Reading a minibinder interface on a bacterial thioesterase

The surface this binder covers is made mostly of loops, with a few strand residues alongside. It offers leucine and methionine side chains, small alanines, a proline and a scattering of charged groups. It belongs to a bacterial thioesterase superfamily protein, and the binder is a minibinder of 63 residues. The structures and binding outcomes here are all computed predictions, with no experimental affinity data behind them.

Target sequence: MSRKAYFSSPSGCPAPLCHTVERTVRFEEVDPMNIVWHGRYPGYFEDGRVALGDMYGIGYMDLYKYKIAAPIKKMQVDYIKPLHFGETFSIETMLHWTEAARMNYEFIIRNSDGEKTTTGCTVQLFVQDGELMMYQPDFFAEMCLKWKENSLSPLRPASR

Starting binder: MELKEKIKGLKADKDEVDKVVKIAEELGYEVEVEYNEDDDTINVINKKDGKTLVLLLADDSFL

Predicted structure:
């Protein structure tokens, strides 16, 4: 049975930006049956979103630099199967293309056997000075232009 | 001048949609207005290329 896509991908739009991080299930994240409590997954999504954002210069520190907030407008989490204490799992994060002033993130979590355990999405809007930004912030639009022109490169680690 | 500069003083909510459309049309855009169910926003779209020119809130209680 096919699952409805979280975001539309019209023909000709750039492919999503992707990044994958790994985590290990911690003792405090599980219930007595050694299964991760469902409320932990937004934090896992955040870990993926932070890593991808920092890679491409659209992370929290980049937003802060311009005094922009990016609150979550919508979140969806789809639970397929549990993660267990001590498992290593991956968080695959995809930023989907849009020309609107929003960030469309999709997430796929896989267990140590490579099986999908959880999928989801977040939508963030841009807010500056307590007002919705009606258009993409300049720094985000500049990244999107490079992305569309196939000239986008990941940033180097912040050590410099 | 540029659309971004001409709308700069407007609130980004449904009450300003008509003003945004008028300004866009004065600048030569052909636009349509669409509601985006995914983020509960109103989008002013350039008909020529389908690009969202302006995003507004359908309900400003989010802020």
């Amino acid at each position: 049975m096919s699952r409805k896509a979280y975001f539309s991908s019209p023909s000709g739009c750039p492919a999503p930006l992707c990044h994958t991080v790994e985590r290990t299930v911690r003792f405090e994240e599980v219930d007595p049956m050694n299964i991760v409590w469902h409320g932990r997954y937004p934090g896992y999504f955040e870990d993926g979103r932070v890593a991808l954002g920092d890679m491409y210069g659209i992370g929290y520190m980049d937003l802060y630099k311009y005094k922009i907030a990016a609150p979550i407008k919508k979140m969806q989490v789809d639970y397929i199967k549990p993660l267990h204490f001590g498992e290593t799992f991956s968080i695959e994060t995809m930023l989907h293309w849009t020309e609107a002033a929003r960030m469309n993130y999709e997430f796929i979590i896989r267990n140590s056997d490579g099986e999908k355990t959880t999928t989801g999405c977040t939508v963030q809007l841009f807010v500056q000075d307590g007002e919705l930004m009606m258009y993409q912030p300049d720094f985000f639009a500049e990244m999107c232009l490079k992305w569309k022109e196939n000239s986008l490169s990941p940033l180097r680690p912040a050590s410099r | 001048m540029e659309l971004k500069e001409k709308i700069k003083g407007l609130k980004a909510d449904k009450d300003e949609v008509d003003k945004v459309v008028k300004i866009a049309e004065e600048l030569g855009y052909e636009v349509e207005v669409e509601y985006n169910e995914d983020d509960d926003t109103i989008n002013v779209i350039n008909k020529k290329d389908g690009k969202t020119l302006v995003l507004l809130l359908a309900d400003d209680s989010f802020l």

In the starting model, the binder's third strand lies along the target's L132 and M134, with a backbone hydrogen bond from binder L55 to M134. The binder's first helix meets target M134 and Y135, and its tail residue F62 rests against target P71 and K73. Binder D38 and D39 form salt bridges with target K74 and R102, respectively. Each candidate makes one or more replacements in the running best, initially this design, and is compared with it.

Q: Does L10D damage binding to the target?

A: It does; predicted binding suffers badly. Binder L10 sits in a loop and only grazes target M134, yet with aspartate there the complex cannot be modelled reliably. So light a contact hardly explains the loss. The leucine may help hold the binder's own structure together, a job that a short, charged side chain does poorly. The starting design stays.

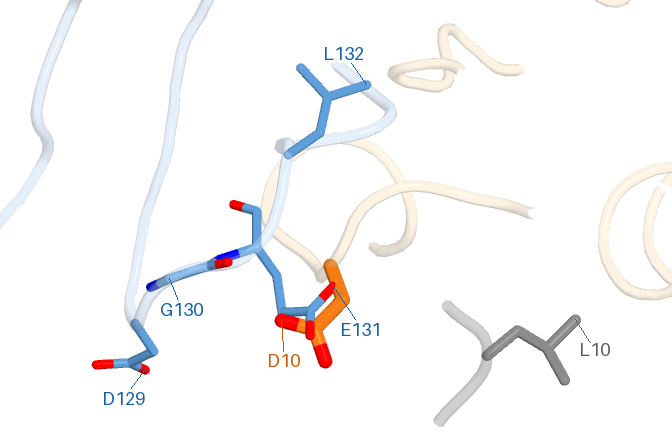
L10D, laid onto the earlier design's pose near target E131 and L132, with the old side chain in gray, the new one in orange and target residues in blue. In every panel, a dashed line is a polar contact in that particular model; the text goes by what most predictions agree on, which may be fewer bonds.

Q: Plainly, does L55V/L57F help or harm binding?

A: It harms predicted binding, and the pair is dropped. Both positions are on the third strand, where L55 lies against target A101, L132 and M134, and L57 against L132. Valine shortens one side chain while phenylalanine enlarges the other, so the fit could suffer at either place. The candidate has no dependable placement on the target to tell us which.

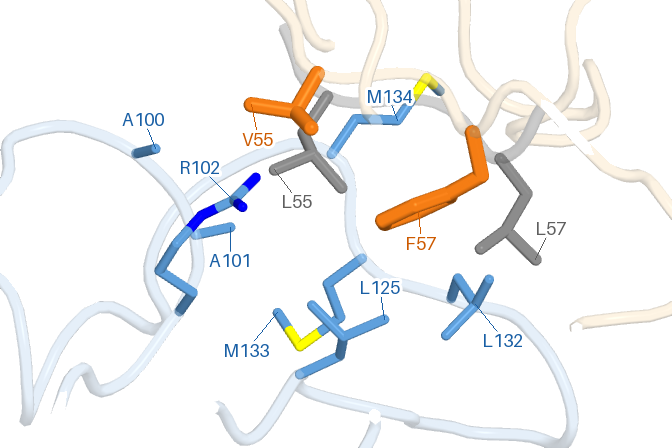
L55V/L57F beside target A101, L132 and M134.

Q: Is binding preserved, improved or reduced following K11R/L55S?

A: Greatly reduced, by prediction, so neither is kept. Binder K11 is a loop residue that brushes target E131 and M134, and arginine retains its charge. Serine at 55 puts a small polar group where leucine met a hydrophobic patch. That is a plausible cost, but the binding geometry becomes uncertain and the two effects cannot be separated.

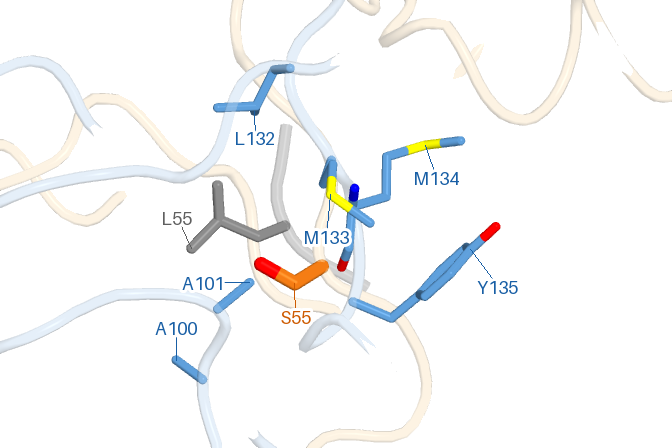
L55S laid onto the earlier design's pose, near target A101, L132 and M134.

Q: Which word fits the binding of K11F/T52G: stronger or weaker?

A: Weaker, and by a wide margin in the prediction. Phenylalanine replaces the charged loop lysine with an aromatic ring. Glycine removes the side chain that binder T52 rests on target A100, and it also tends to destabilize strands. Either could contribute, and no trustworthy complex emerges. The starting design remains the running best.

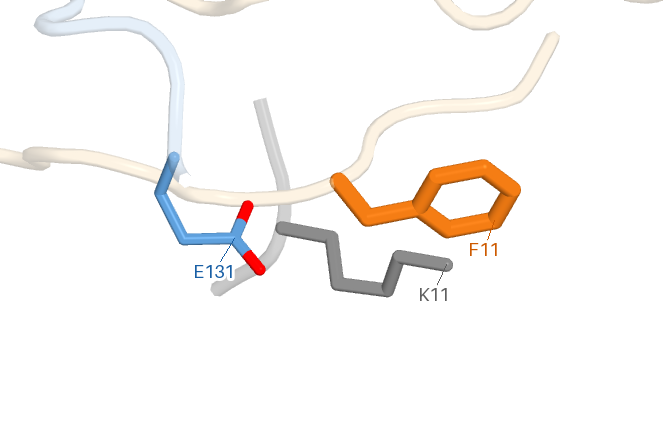
K11F laid onto the earlier design's pose, beside target E131.

Q: Does A12F/F62A strengthen the binder's hold on the target?

A: No, binding is predicted to get much weaker, and both are discarded. Binder A12 tucks its methyl group against target L132 and M134, where a ring may not fit. F62A strips away the ring that covers target P71 and K73. Crowding in one loop and lost coverage in the other are both reasonable guesses, but the model cannot settle on a position for this candidate.

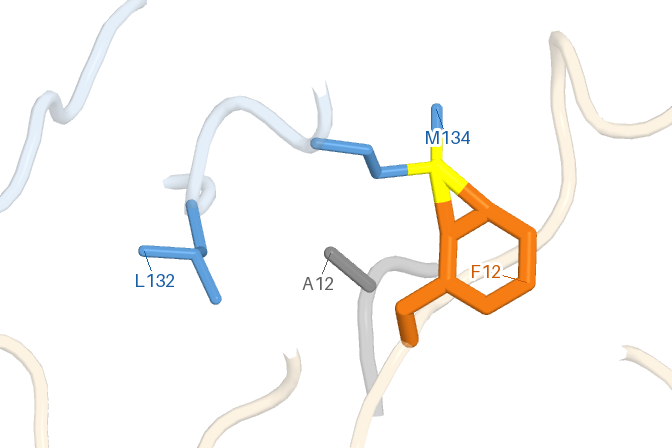
A12F with target L132 and M134.

Q: Is E16T/N43E damaging to binding?

A: It isn't; predicted binding improves. Neither original residue has a steady target contact, and T16, on the second helix, still has none. E43, on the second strand, now just reaches target A100 and R102, bringing a negative charge near the arginine.

Elsewhere, binder T41 gains a hydrogen bond to target R102, and binder L63 meets target L132. Target K74 loses its salt bridge with binder D38 but gains contact with D39. A better arrangement around R102 may be the benefit, though neither replacement is tested alone. Both enter the running best.

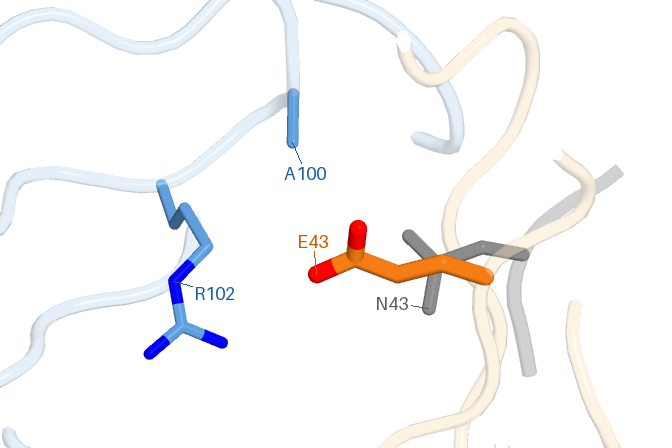
N43E next to target A100 and R102.

Q: Does N46H help the binder or harm it?

A: It helps, according to the prediction, and is carried forward. Position 46 is on the second strand, and neither asparagine nor histidine makes steady contact with the target, so the effect is probably indirect.

The binder shifts on the surface. Its E43 settles against target A100, while its T52 and V54 meet target E99. Binder D39 gives up a backbone hydrogen bond to target K73. Binder K51 loses contact with target E99 but also moves away from target K148, which may relieve repulsion between the positive charges.

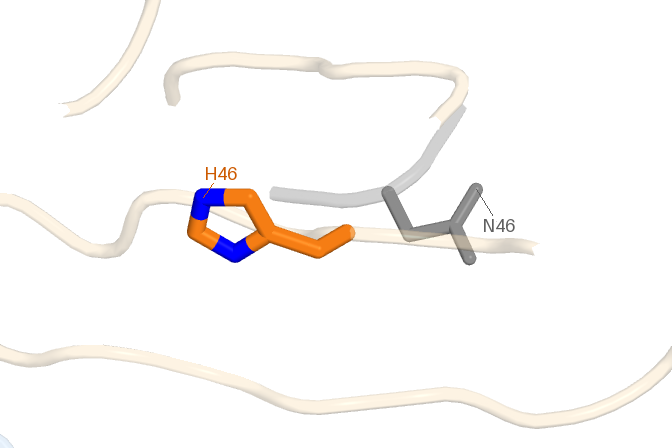
N46H, with no target residue close enough to be drawn.

Q: Does I7L/L55V leave binding preserved, improved or reduced?

A: Improved, in the model, and both join the running best. On the first helix, L7 touches target M134 more lightly than isoleucine did. In the shifted arrangement, binder L55 lies against target M134 and Y135, and valine keeps only the M134 contact.

Thinner contacts do not explain a gain. Leucine generally suits helices and valine suits strands, so the binder's own structure may benefit. L55V also appeared in an earlier losing pair, but with a different partner and different surroundings, so its individual effect remains unknown.

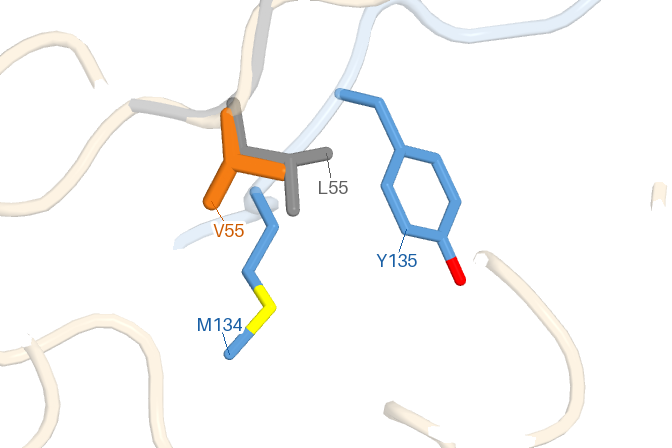
L55V beside target M134 and Y135.

Q: Stronger or weaker: how does L7W/L56I bind?

A: Far weaker, as computed, and the pair is set aside. In the running best, it is L56 on the third strand that makes the backbone hydrogen bond to target M134, while its side chain meets target L125 and L132. Isoleucine branches closer to the backbone and might disturb that fit. Tryptophan adds considerable bulk at helix position 7, where leucine only skims M134. With no reliable complex, either explanation stays open.

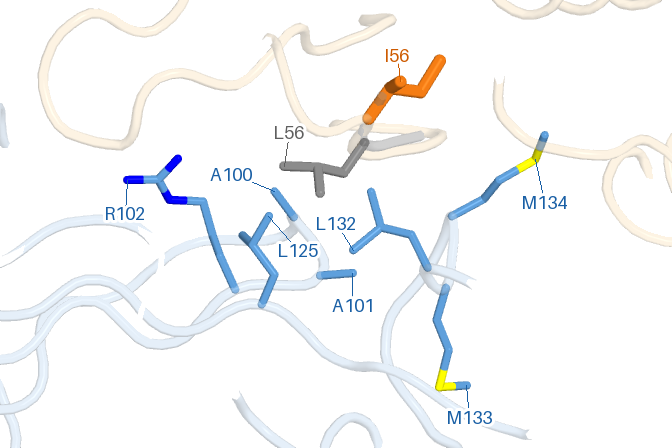
L56I laid onto the earlier design's pose, near target L125, L132 and M134.

Q: Does L10E/E43Y tighten the binder's grip?

A: No, the predicted grip is much weaker, so neither stays. Binder Y43 keeps the contact with target A100 and also lies against R102, forming a hydrogen bond to it. Binder F62 and L63 gain contacts too, and E10 grazes target M134 just as leucine did.

These contacts do not account for the drop. The earlier L10D result makes an acid at position 10 a suspect, although tyrosine also removes a negative charge near R102.

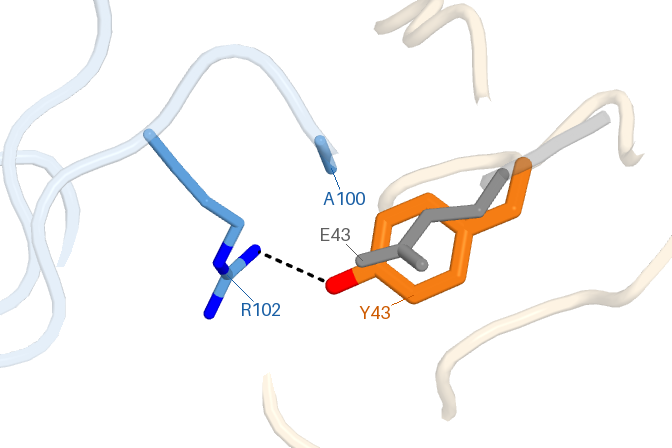
E43Y with target A100 and R102.

Q: Does binding suffer with E25K?

A: It doesn't; predicted binding is stable. This replacement reverses a charge on the binder's second helix, but neither side chain has a lasting contact with the target, which probably explains the indifference. The running best keeps E25.

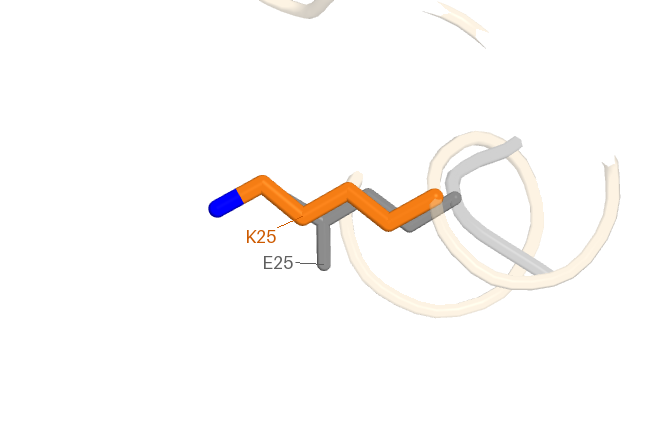
E25K, with no target residue near enough to show.

Q: Is K4P/N36Y a help or a harm to binding?

A: A large harm, the prediction says, and both are left behind. Binder K4 lies against target Y135, and proline loses that contact. On the first strand, N36 lightly touches target R102, whereas tyrosine finds no steady partner. Binder A12 also comes away from target L132 and M134, although F62 gains contact with L132. Proline may distort the first helix and the loop after it, but N36Y could share the blame.

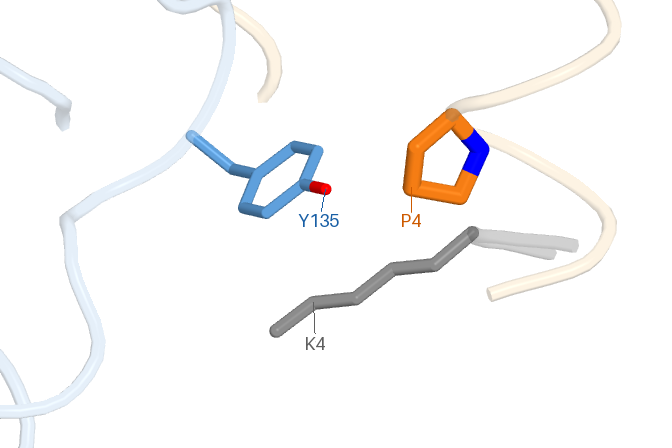
K4P near target Y135.

Q: After D15E/D60Q, is binding preserved, improved or reduced?

A: Preserved, as far as the prediction goes. Position 15, on the second helix, has no steady target contact with either acid. In the tail, Q60 brushes target E131 and L132, which aspartate did not. Binder E43 gains a salt bridge with target R102, and binder F62 and L63 pick up target I72 and E131, respectively. These additions bring no clear advantage, and the running best is unchanged.

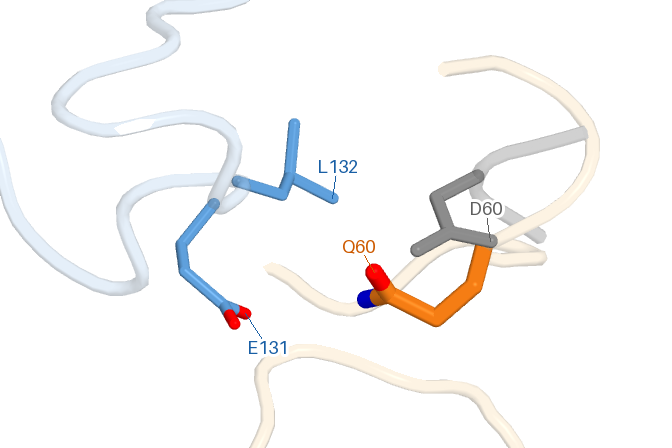
D60Q beside target E131 and L132.

Q: Is the K47R candidate a stronger or a weaker binder?

A: Neither; the two are predicted to be about equal. One positive side chain replaces another on the second strand, and neither engages the target steadily, so a neutral result makes sense. K47 is retained.

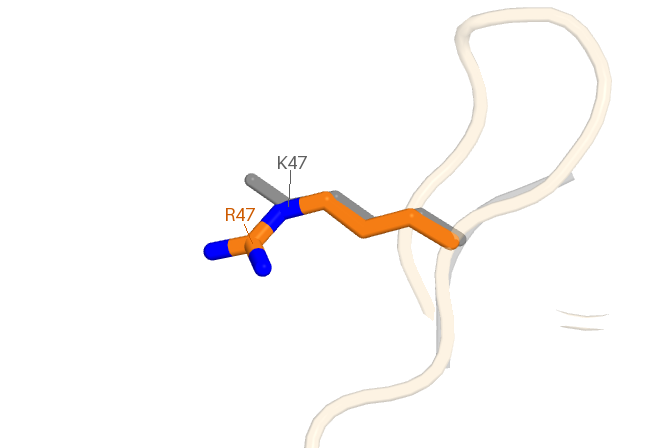
K47R, with no target residue within drawing range.

Q: Does T41Y/L56F strengthen the hold on the target?

A: No, modelled binding gets much weaker, and the pair is not adopted. On the second strand, tyrosine lies against target R102 but loses the hydrogen bond that threonine made. Binder F56 keeps the leucine's contacts and backbone hydrogen bond, and also reaches target A101 and R102.

Binder D39 now forms a salt bridge with target K74 in place of their earlier contact, D60 meets target L132, and T52 leaves target E99. The lost hydrogen bond, or crowding from two rings near R102, could outweigh the added contact.

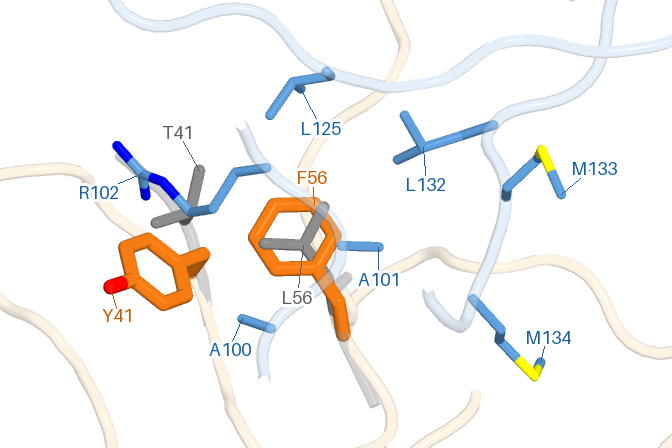
T41Y/L56F among target A101, R102, L125, L132 and M134.

Q: Does K11Q do any damage to binding?

A: It does; predicted binding falls sharply, and the binder can no longer be placed with confidence. Its K11 makes only glancing contact with target M134, which leaves the size of the loss unexplained. Because this replacement comes alone, it shows that the position is sensitive. The earlier arginine and phenylalanine candidates also fared poorly, though each carried a second change. Lysine stays.

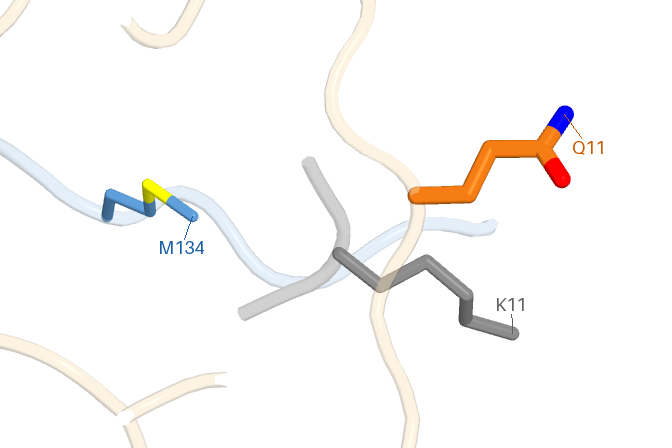
K11Q laid onto the earlier design's pose, next to target M134.

Q: Does L57F, on its own, help or harm binding?

A: It harms predicted binding greatly and is not kept. In the running best, L57 on the third strand lies against target M134. With phenylalanine the binding geometry is unresolved, suggesting that a rigid ring fits poorly here. This may also explain the earlier L55V/L57F result, although the binder sat differently then.

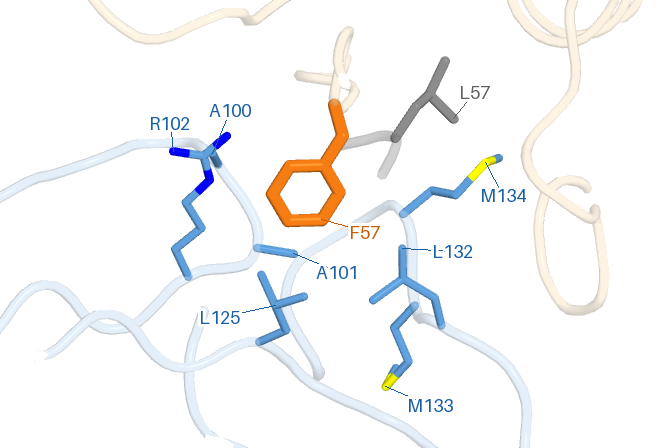
L57F near target L125, L132 and M134.

The best design overall carries I7L/E16T/N43E/N46H/L55V. It is predicted to bind far better than the starting design, and its interface is modelled with confidence.

Final binder: MELKEKLKGLKADKDTVDKVVKIAEELGYEVEVEYNEDDDTIEVIHKKDGKTLVVLLADDSFL

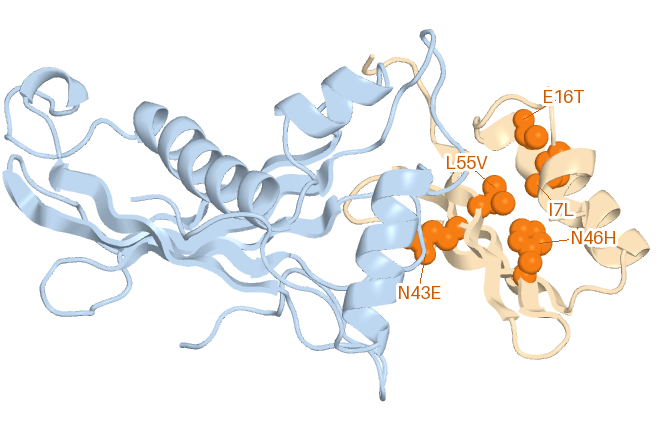
The whole final complex, with the target in pale blue, the binder in pale orange and side chains that differ from the start as orange spheres.

What the predictions favor on this target is a binder strand with medium-sized aliphatic side chains. Binder V55 and L57 rest on target M134, while L56 covers target L125 and L132 and makes the backbone hydrogen bond to M134. Around this centre, the favored design has a small A12 against target L132 and M134, K4 against target Y135, and a hydrophobic F62 and L63 over target P71, K73, L125 and V127.

At the polar edge, the predictions favor an acidic D39 and a hydrogen-bonding T41 facing target R102, with E43, T52 and V54 along target E99 and A100. They also favor keeping L10, K11 and H46, despite little or no direct contact.

The clearest things to avoid are aspartate at binder position 10, glutamine at 11 and phenylalanine at 57. Paired replacements give more tentative warnings against proline at 4, glycine at 52, serine at 55, loss of the ring at 62, and new rings at 7, 12, 41, 43 or 56. Touching more of this target does not reliably improve predicted binding.